# Fitting a minibinder to a proline-rich phage protein loop

A histidine wedged between a methionine and a proline marks the center of this binding site. It belongs to a proline-rich loop of the target, a PhiE125 gp8 family phage protein from Acetobacteraceae.

Target sequence: MPTTLVLRVKTPPQRKAISLGFAKRHLRIDHDDDDDLLRTYIRAATSWVEKFTGRALITTEYTMAIGDQPIANAWPMTPSPLLVLPLAYSWPPMHPRPYRLLRAPFQTFGGIQVIDPEGATETLSPTDYWLDVASEPARFSMTGSFGLLRGRHLLVTFTAGYGDTHKQIPADIRLAIAMLTAYIYENRGDMTMEAMPDWAEAMLFNYRLVWFGA

The binder began as this 93-residue helical design: SYEFMLFLVKQYGLEPALPEAERLYEKAKDYAEKIKKEKGLSDEKAELILQLSLIFIFDAYKNYYEMTKDKEMAYKLTKGYIPYYIEWFVEKL

Structure prediction before any mutation:
């Protein structure tokens, strides 16, 4: 089966999550010799935080591509007296769960395009879907004939982030980025830096998205 | 078959949404009749397919109603799956 879910940046953030000056003050660096290196480390630390939390920090526009697998992720059936039927039958897959937008906090919904197998596109009306932005992550479901993709796929566009400036990012997230930048800088020859340190995970734990509803 | 639909409404606690359940039933009945003619099914087999499908259709409606808190939106979300359940049982039976 083709792609189930792919997230891509359509319009990248216009600013860094922390300034170079903030990172240099944290590290107590008073020269400019490592400025380009530090900019790279800020970018790396920011990416670690975004991937770990599932959050966009500075406003980012994303495209989600959703393939033809709508029922593979279906809700379990509600308990019912009628579900005690014989085991001789294989039951159909349940209706699909709402699709979750893979980055939070949600800002704007850019819409849904349906692409048929021959490449023709159709932009859905807001009446063709249910969108819930009160939940985090935000989620949507499609109505009518769009509930079953039948070889079509979706392109969903949305923006997420805390805003256009670093001041709108929670201060403890900004601190975690600065501390991770310092960690990378002080360990720049260490071949084992693929894993986020335990102290950073502890700082960011409460920002991780809950991907399953009760 | 209408009486079975009312039985399911009670079993799923869907009395407050009886009009929406009736709309789903009518859509499911119409689609089952269409498939009966297309596949040459007996009246008995078509009725069994409809009854089995309604169990899953009303389960879906209950879940979408609890999710949206909106009777009309739950109907619209559920309606899209009517062909899926009916076609599935046609293939299996």

All structures and binding effects described here were predicted by computation, not measured.

In the starting model, the binder's third and fourth helices lay against that histidine, His95, and the surface around it. Each mutant changed one binder residue in the current lead, meaning the best design so far, and was compared with that lead.

## 1. Tyr84Leu

With Tyr84Leu in place, the target was predicted to be engaged better than by the starting design. On helix 4, the tyrosine had rested against target Ile71, Pro93 and Leu148. Leucine gave up Ile71, while binder Tyr85 gained a hydrogen bond to target His95 and binder Trp88 reached target Pro93. A smaller hydrophobic side chain may have let its neighbors settle against the loop. The mutation was kept.

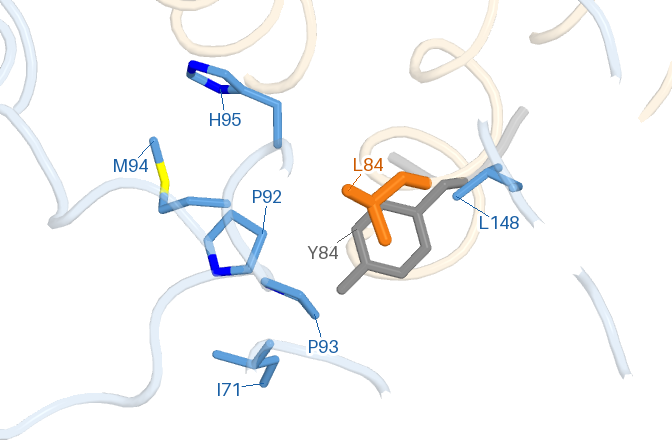
Tyr84Leu, with the old side chain in gray, the new one in orange, and target residues including Ile71, Pro93 and Leu148 in blue. Each close-up shows one of several predicted models, with close polar atoms joined by dashes; the discussion ignores those that don't recur across predictions.

## 2. Tyr81Val

Next to the current lead, the Tyr81Val mutant was predicted to bind better. This helix 4 tyrosine had touched target His95, Pro96, Gly147 and Leu148 and hydrogen-bonded to the Gly147 backbone. Valine retained only Pro96, although binder Asn63 now packed against target His95 and binder Leu84 against target Ile71. With other contacts lost as well, the gain had no obvious explanation. Val81 was carried forward alongside Leu84.

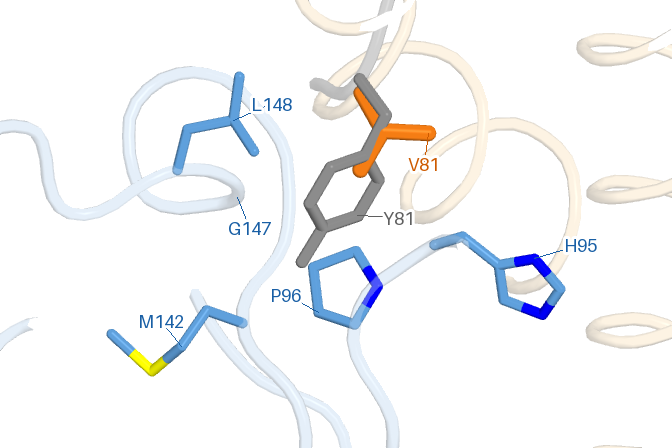
Tyr81Val beside target His95, Pro96, Gly147 and Leu148.

## 3. Gly80Tyr

Introducing Gly80Tyr brought a steep decline in predicted binding. The helix 4 glycine had only grazed target Gly144, Gly147 and Leu148, whereas tyrosine pressed against Pro96 and the stretch from Gly144 to Gly147. The added contact probably reflected crowding where helix and loop ran close together. Glycine stayed.

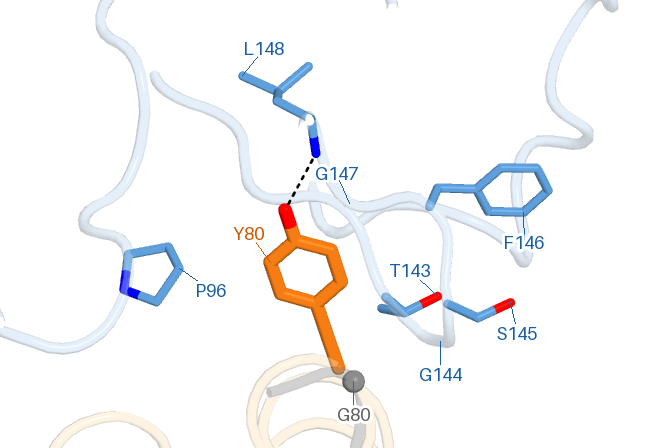
Gly80Tyr with target Pro96 and the segment from Thr143 to Leu148.

## 4. Met67Thr

Taken alone, the Met67Thr mutant was expected to bind less tightly than the current lead. From helix 3, methionine had spanned target Pro98 and Trp130, but threonine reached only Trp130. The shorter, more polar side chain likely covered this hydrophobic patch less well, and it was dropped.

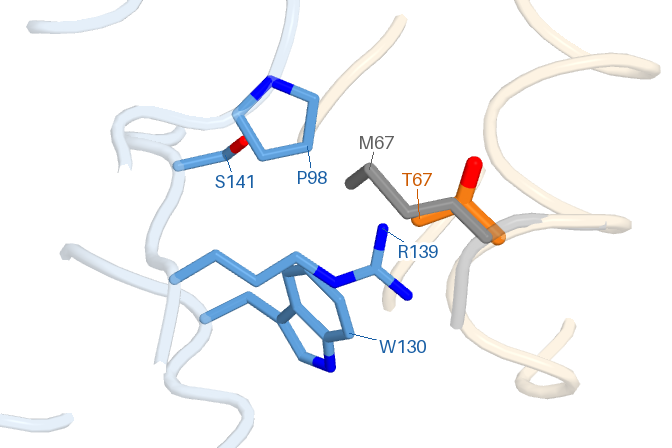
Met67Thr near target Pro98 and Trp130.

## 5. Gly80Trp

With Gly80Trp in place, modelled binding was far worse than for the current lead. Where glycine had skimmed the loop, tryptophan lay against target Thr143 and Gly144. The binder shifted position, and its Leu84 lost target Pro93, suggesting that the ring could be accommodated only by disturbing the fit. The lead was unchanged.

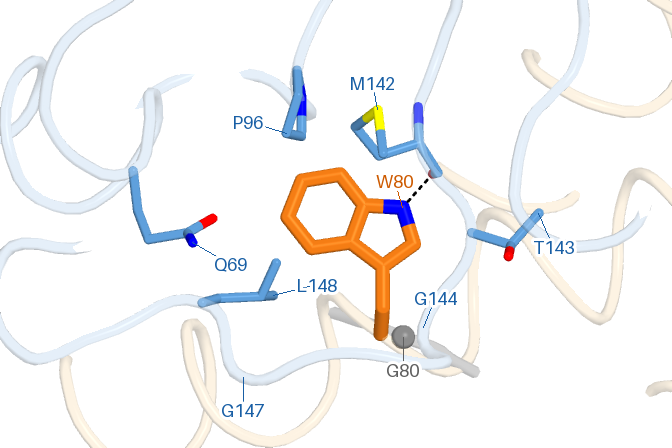
Gly80Trp among target Pro96, Thr143, Gly144 and Gly147.

## 6. Trp88Gln

Compared with the current lead, the Trp88Gln mutant was predicted to bind far worse and was discarded. The helix 4 tryptophan had stretched across target Ser90, Trp91, Pro92 and Pro93. The mutant could not be placed reliably, so its contacts were unknown. Aromatic rings stack well on prolines, and glutamine probably could not replace that broad surface.

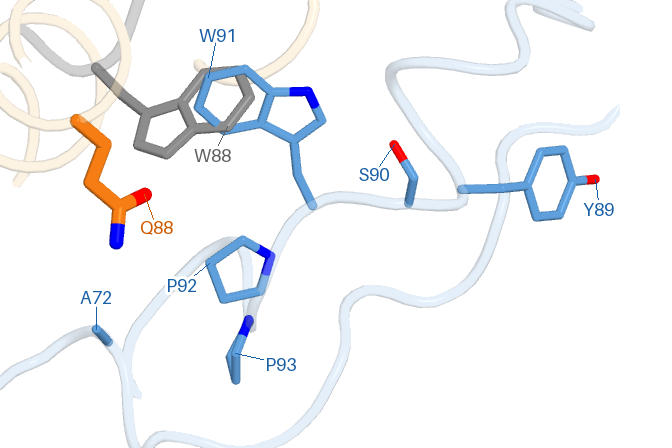
Trp88Gln alongside target Ser90, Trp91, Pro92 and Pro93.

## 7. Lys76Met

Introducing Lys76Met produced a decline in computed binding, so lysine remained. Either residue at this helix 4 position leaned on target Thr143 and made a backbone-to-backbone hydrogen bond with target Gly144. The contacts did not explain the difference.

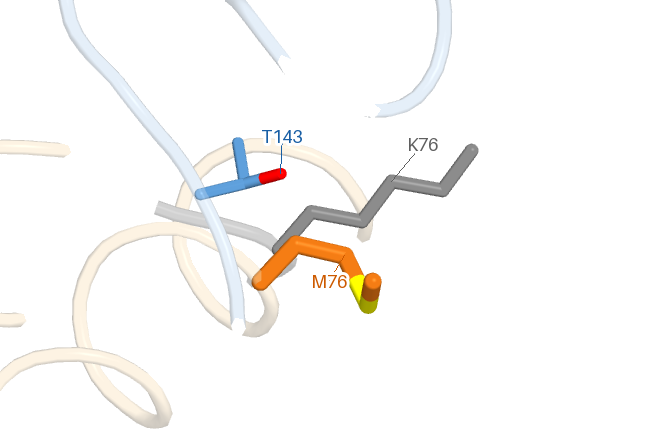
Lys76Met next to target Thr143.

## 8. Gly80Gln

On its own, Gly80Gln was expected to leave binding far weaker than in the current lead. No dependable bound arrangement emerged to compare with glycine's light contact. With a flexible polar residue now rejected along with the aromatics, the likeliest reading was that this position had very little room for a side chain.

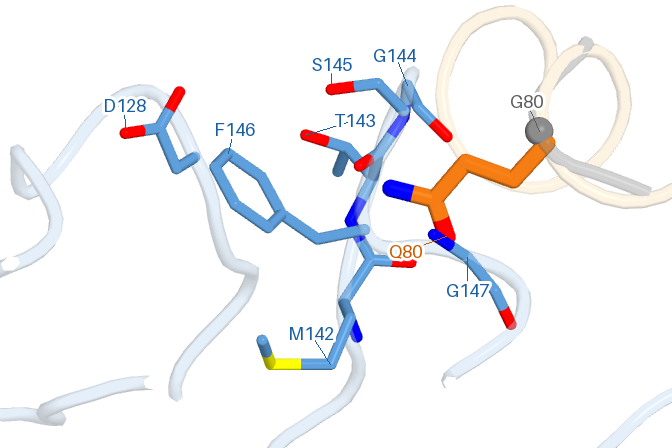
Gly80Gln, laid onto the earlier design's pose, with target Asp128 and Met142 through Gly147.

## 9. Tyr64Trp

With Tyr64Trp in place, the target was predicted to be engaged less well than by the current lead. The helix 3 tyrosine had sat against target His95 and hydrogen-bonded to the Pro96 backbone. Tryptophan traded those interactions for packing on target Pro96, Pro98, Trp130 and Ser141. Wider coverage apparently did not make up for a specific fit, and tyrosine was retained.

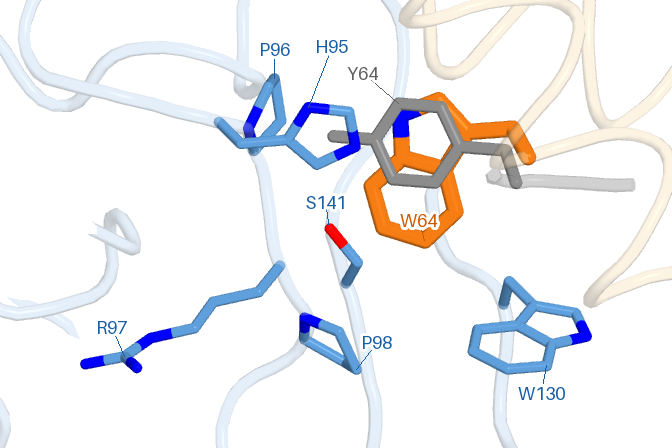
Tyr64Trp with target His95, Pro96, Pro98, Trp130 and Ser141.

## 10. Ala60Asn

Next to the current lead, the Ala60Asn mutant bound far worse in the predictions. Alanine on helix 3 had nestled against target His95. Asparagine kept that contact and added a hydrogen bond to the target Met94 backbone, but binder Tyr64 lost its packing on His95 and binder Tyr85 its bond to that histidine's backbone. The larger residue seemed to displace useful neighbors and was not adopted.

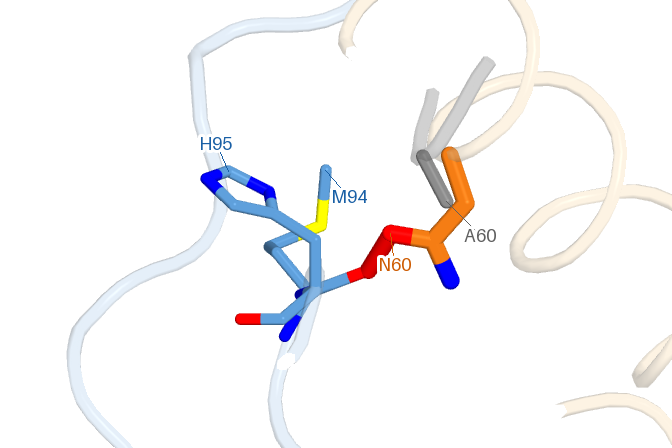
Ala60Asn facing target Met94 and His95.

## 11. Pro83Val

Introducing Pro83Val lowered predicted binding. The helix 4 proline had just brushed target Leu148 and Arg150. Valine made firmer contact with Arg150, while binder Leu84 lost target Ile71. Proline may have mattered more for shaping the helix than for touching the target, and it stayed.

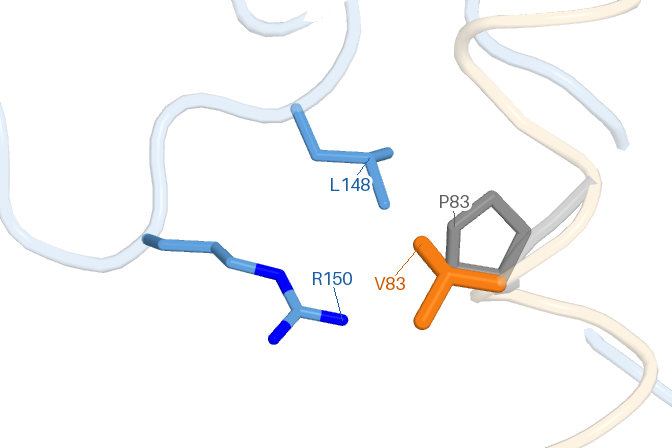
Pro83Val near target Leu148 and Arg150.

## 12. Leu84Ile

Taken alone, the Leu84Ile mutant was expected to hold the target less tightly than the current lead. Leucine had contacted target Ile71, Pro93 and Leu148, whereas isoleucine met Pro96 and Leu148. The two side chains are the same size, so branching nearer the backbone probably spoiled the fit. Leucine kept its place.

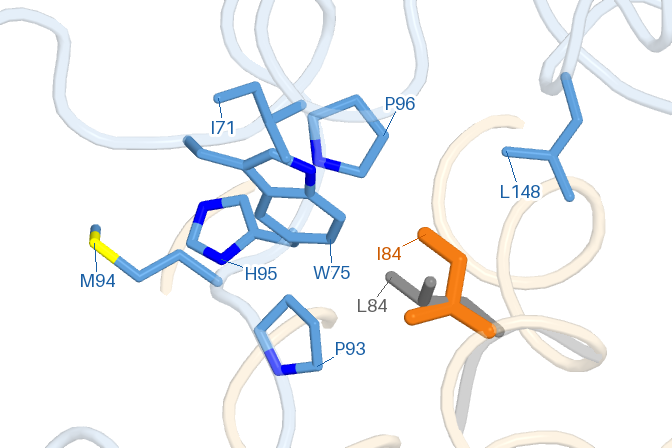
Leu84Ile among target Ile71, Pro93, Pro96 and Leu148.

## 13. Tyr85Arg

With Tyr85Arg in place, computed binding fell far below that of the current lead. This helix 4 tyrosine had lain on target Pro92 and hydrogen-bonded to the His95 backbone. Arginine bonded to the target Met94 backbone instead and left Pro92 behind. A flexible, charged chain appeared a poor substitute for a ring against proline, and it was set aside.

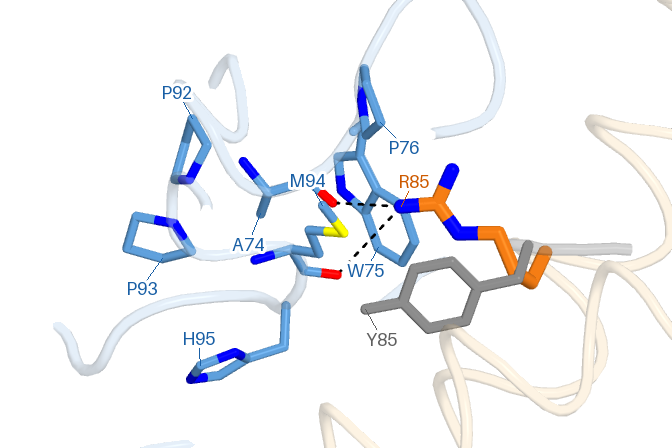
Tyr85Arg beside target Pro92, Pro93, Met94 and His95.

## 14. Glu87Gln

Against the current lead, the Glu87Gln mutant was predicted to bind worse. Glutamate on helix 4 had formed a salt bridge with target Arg150, while glutamine found no lasting contact. Their shapes are similar, which pointed to the lost negative charge as the cause. Glutamate was retained.

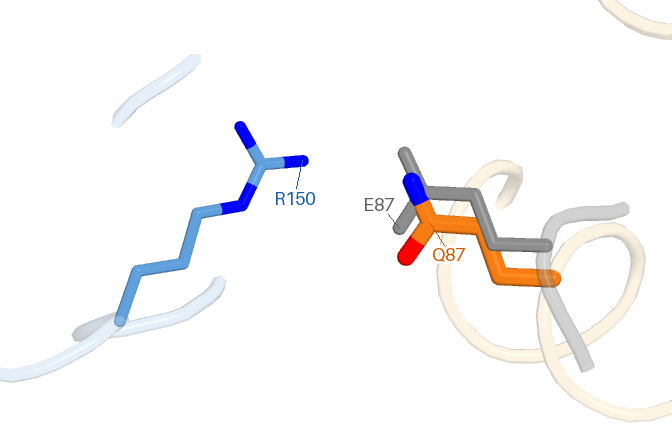
Glu87Gln opposite target Arg150.

## 15. Asp59Leu

Introducing Asp59Leu gave an improvement in predicted binding. In the current lead, this helix 3 aspartate had no consistent partner on the target. Leucine settled against target Met94, binder Phe56 reached target Leu85, and binder Asn63 regained packing on target Trp75 and a hydrogen bond to His95. A nonpolar side chain plausibly suited this greasy patch better than an unpaired charge. The mutant became the current lead.

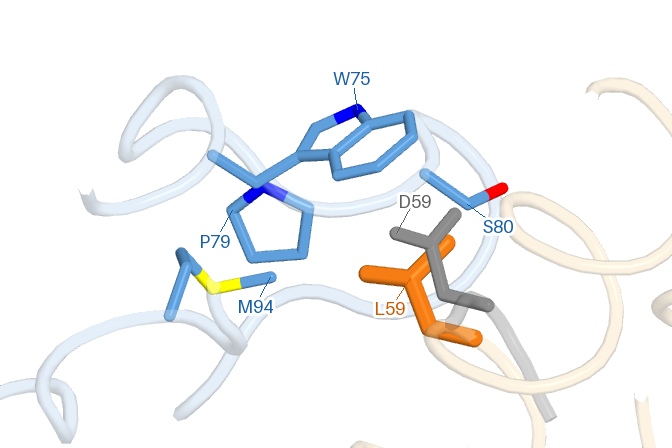
Asp59Leu with target Trp75, Pro79, Ser80 and Met94.

## 16. Ile55Pro

By itself, Ile55Pro was expected to loosen binding relative to the current lead. Isoleucine on helix 3 had touched target Leu83, but proline held no stable contact. Packing around target Trp75 was rearranged, and binder Leu59 lost target Met94. Proline lacks a backbone amide hydrogen and may have distorted the helix here. It was not kept.

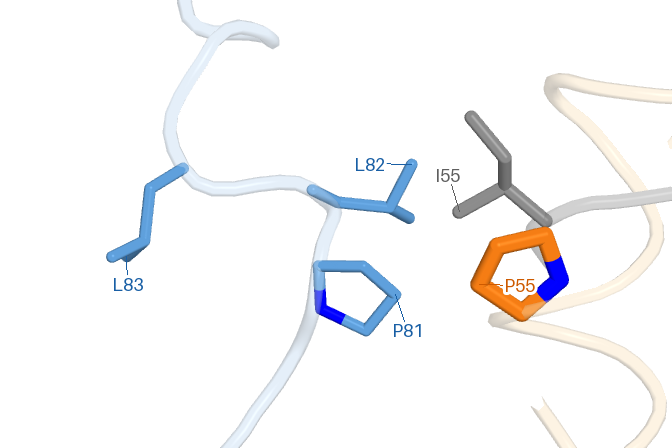
Ile55Pro near target Pro81, Leu82 and Leu83.

## 17. Tyr64Lys

With Tyr64Lys in place, the target was predicted to be engaged far worse than by the current lead. Lysine preserved the hydrogen bond to the target Pro96 backbone but lost tyrosine's packing against target Trp75 and His95. Together with Tyr64Trp, this suggested that the position needed both a well-fitted ring and a hydrogen bond donor. Tyrosine stayed.

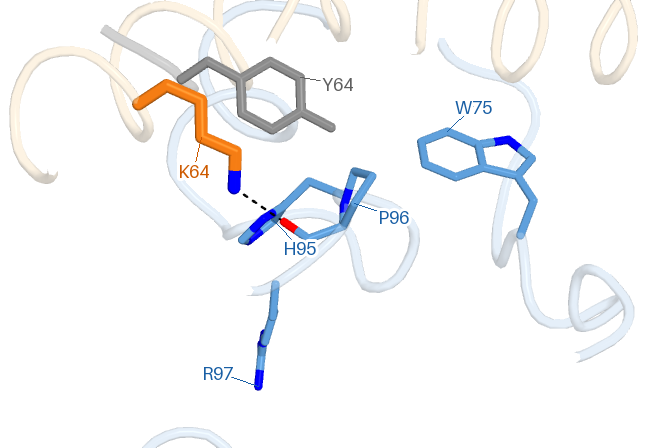
Tyr64Lys alongside target Trp75, His95, Pro96 and Arg97.

## The resulting design

The best design overall was mutant 15, which combined Tyr84Leu, Tyr81Val and Asp59Leu. It was predicted to bind far better than the starting design, and its interface was modelled with confidence.

Final sequence: SYEFMLFLVKQYGLEPALPEAERLYEKAKDYAEKIKKEKGLSDEKAELILQLSLIFIFLAYKNYYEMTKDKEMAYKLTKGVIPLYIEWFVEKL

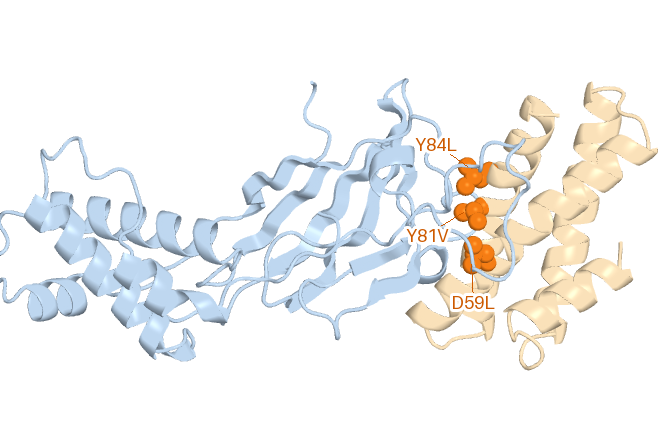
The whole final complex, with the target in pale blue, the binder in pale orange, and binder Leu59, Val81 and Leu84 as orange spheres.

## What this target wants from a binder

The predictions favored aromatic side chains along the target loop from Trp91 to Pro96. Binder Trp88 supplied a broad ring against the prolines, while binder Tyr64 and Tyr85 each paired ring packing with a hydrogen bond to the target backbone. Replacing these with the flexible polar or charged residues tried carried large predicted penalties.

Around that core, the models preferred aliphatic residues of particular shapes: binder Ile55 against target Leu83, Leu59 against target Met94, Met67 across target Pro98 and Trp130, Val81 against target Pro96, and Leu84 against target Leu148. They favored a negative charge at binder position 87, opposite target Arg150. Binder Lys76 and Pro83 also outperformed their replacements, for less clear reasons.

The predictions argued against added bulk at binder Gly80 and Ala60, tyrosine at positions 81 and 84, an unpaired acid at 59, and proline at 55. New contacts alone did not ensure better predicted binding. The favored binder stayed small where the target came closest and left its aromatic anchors undisturbed.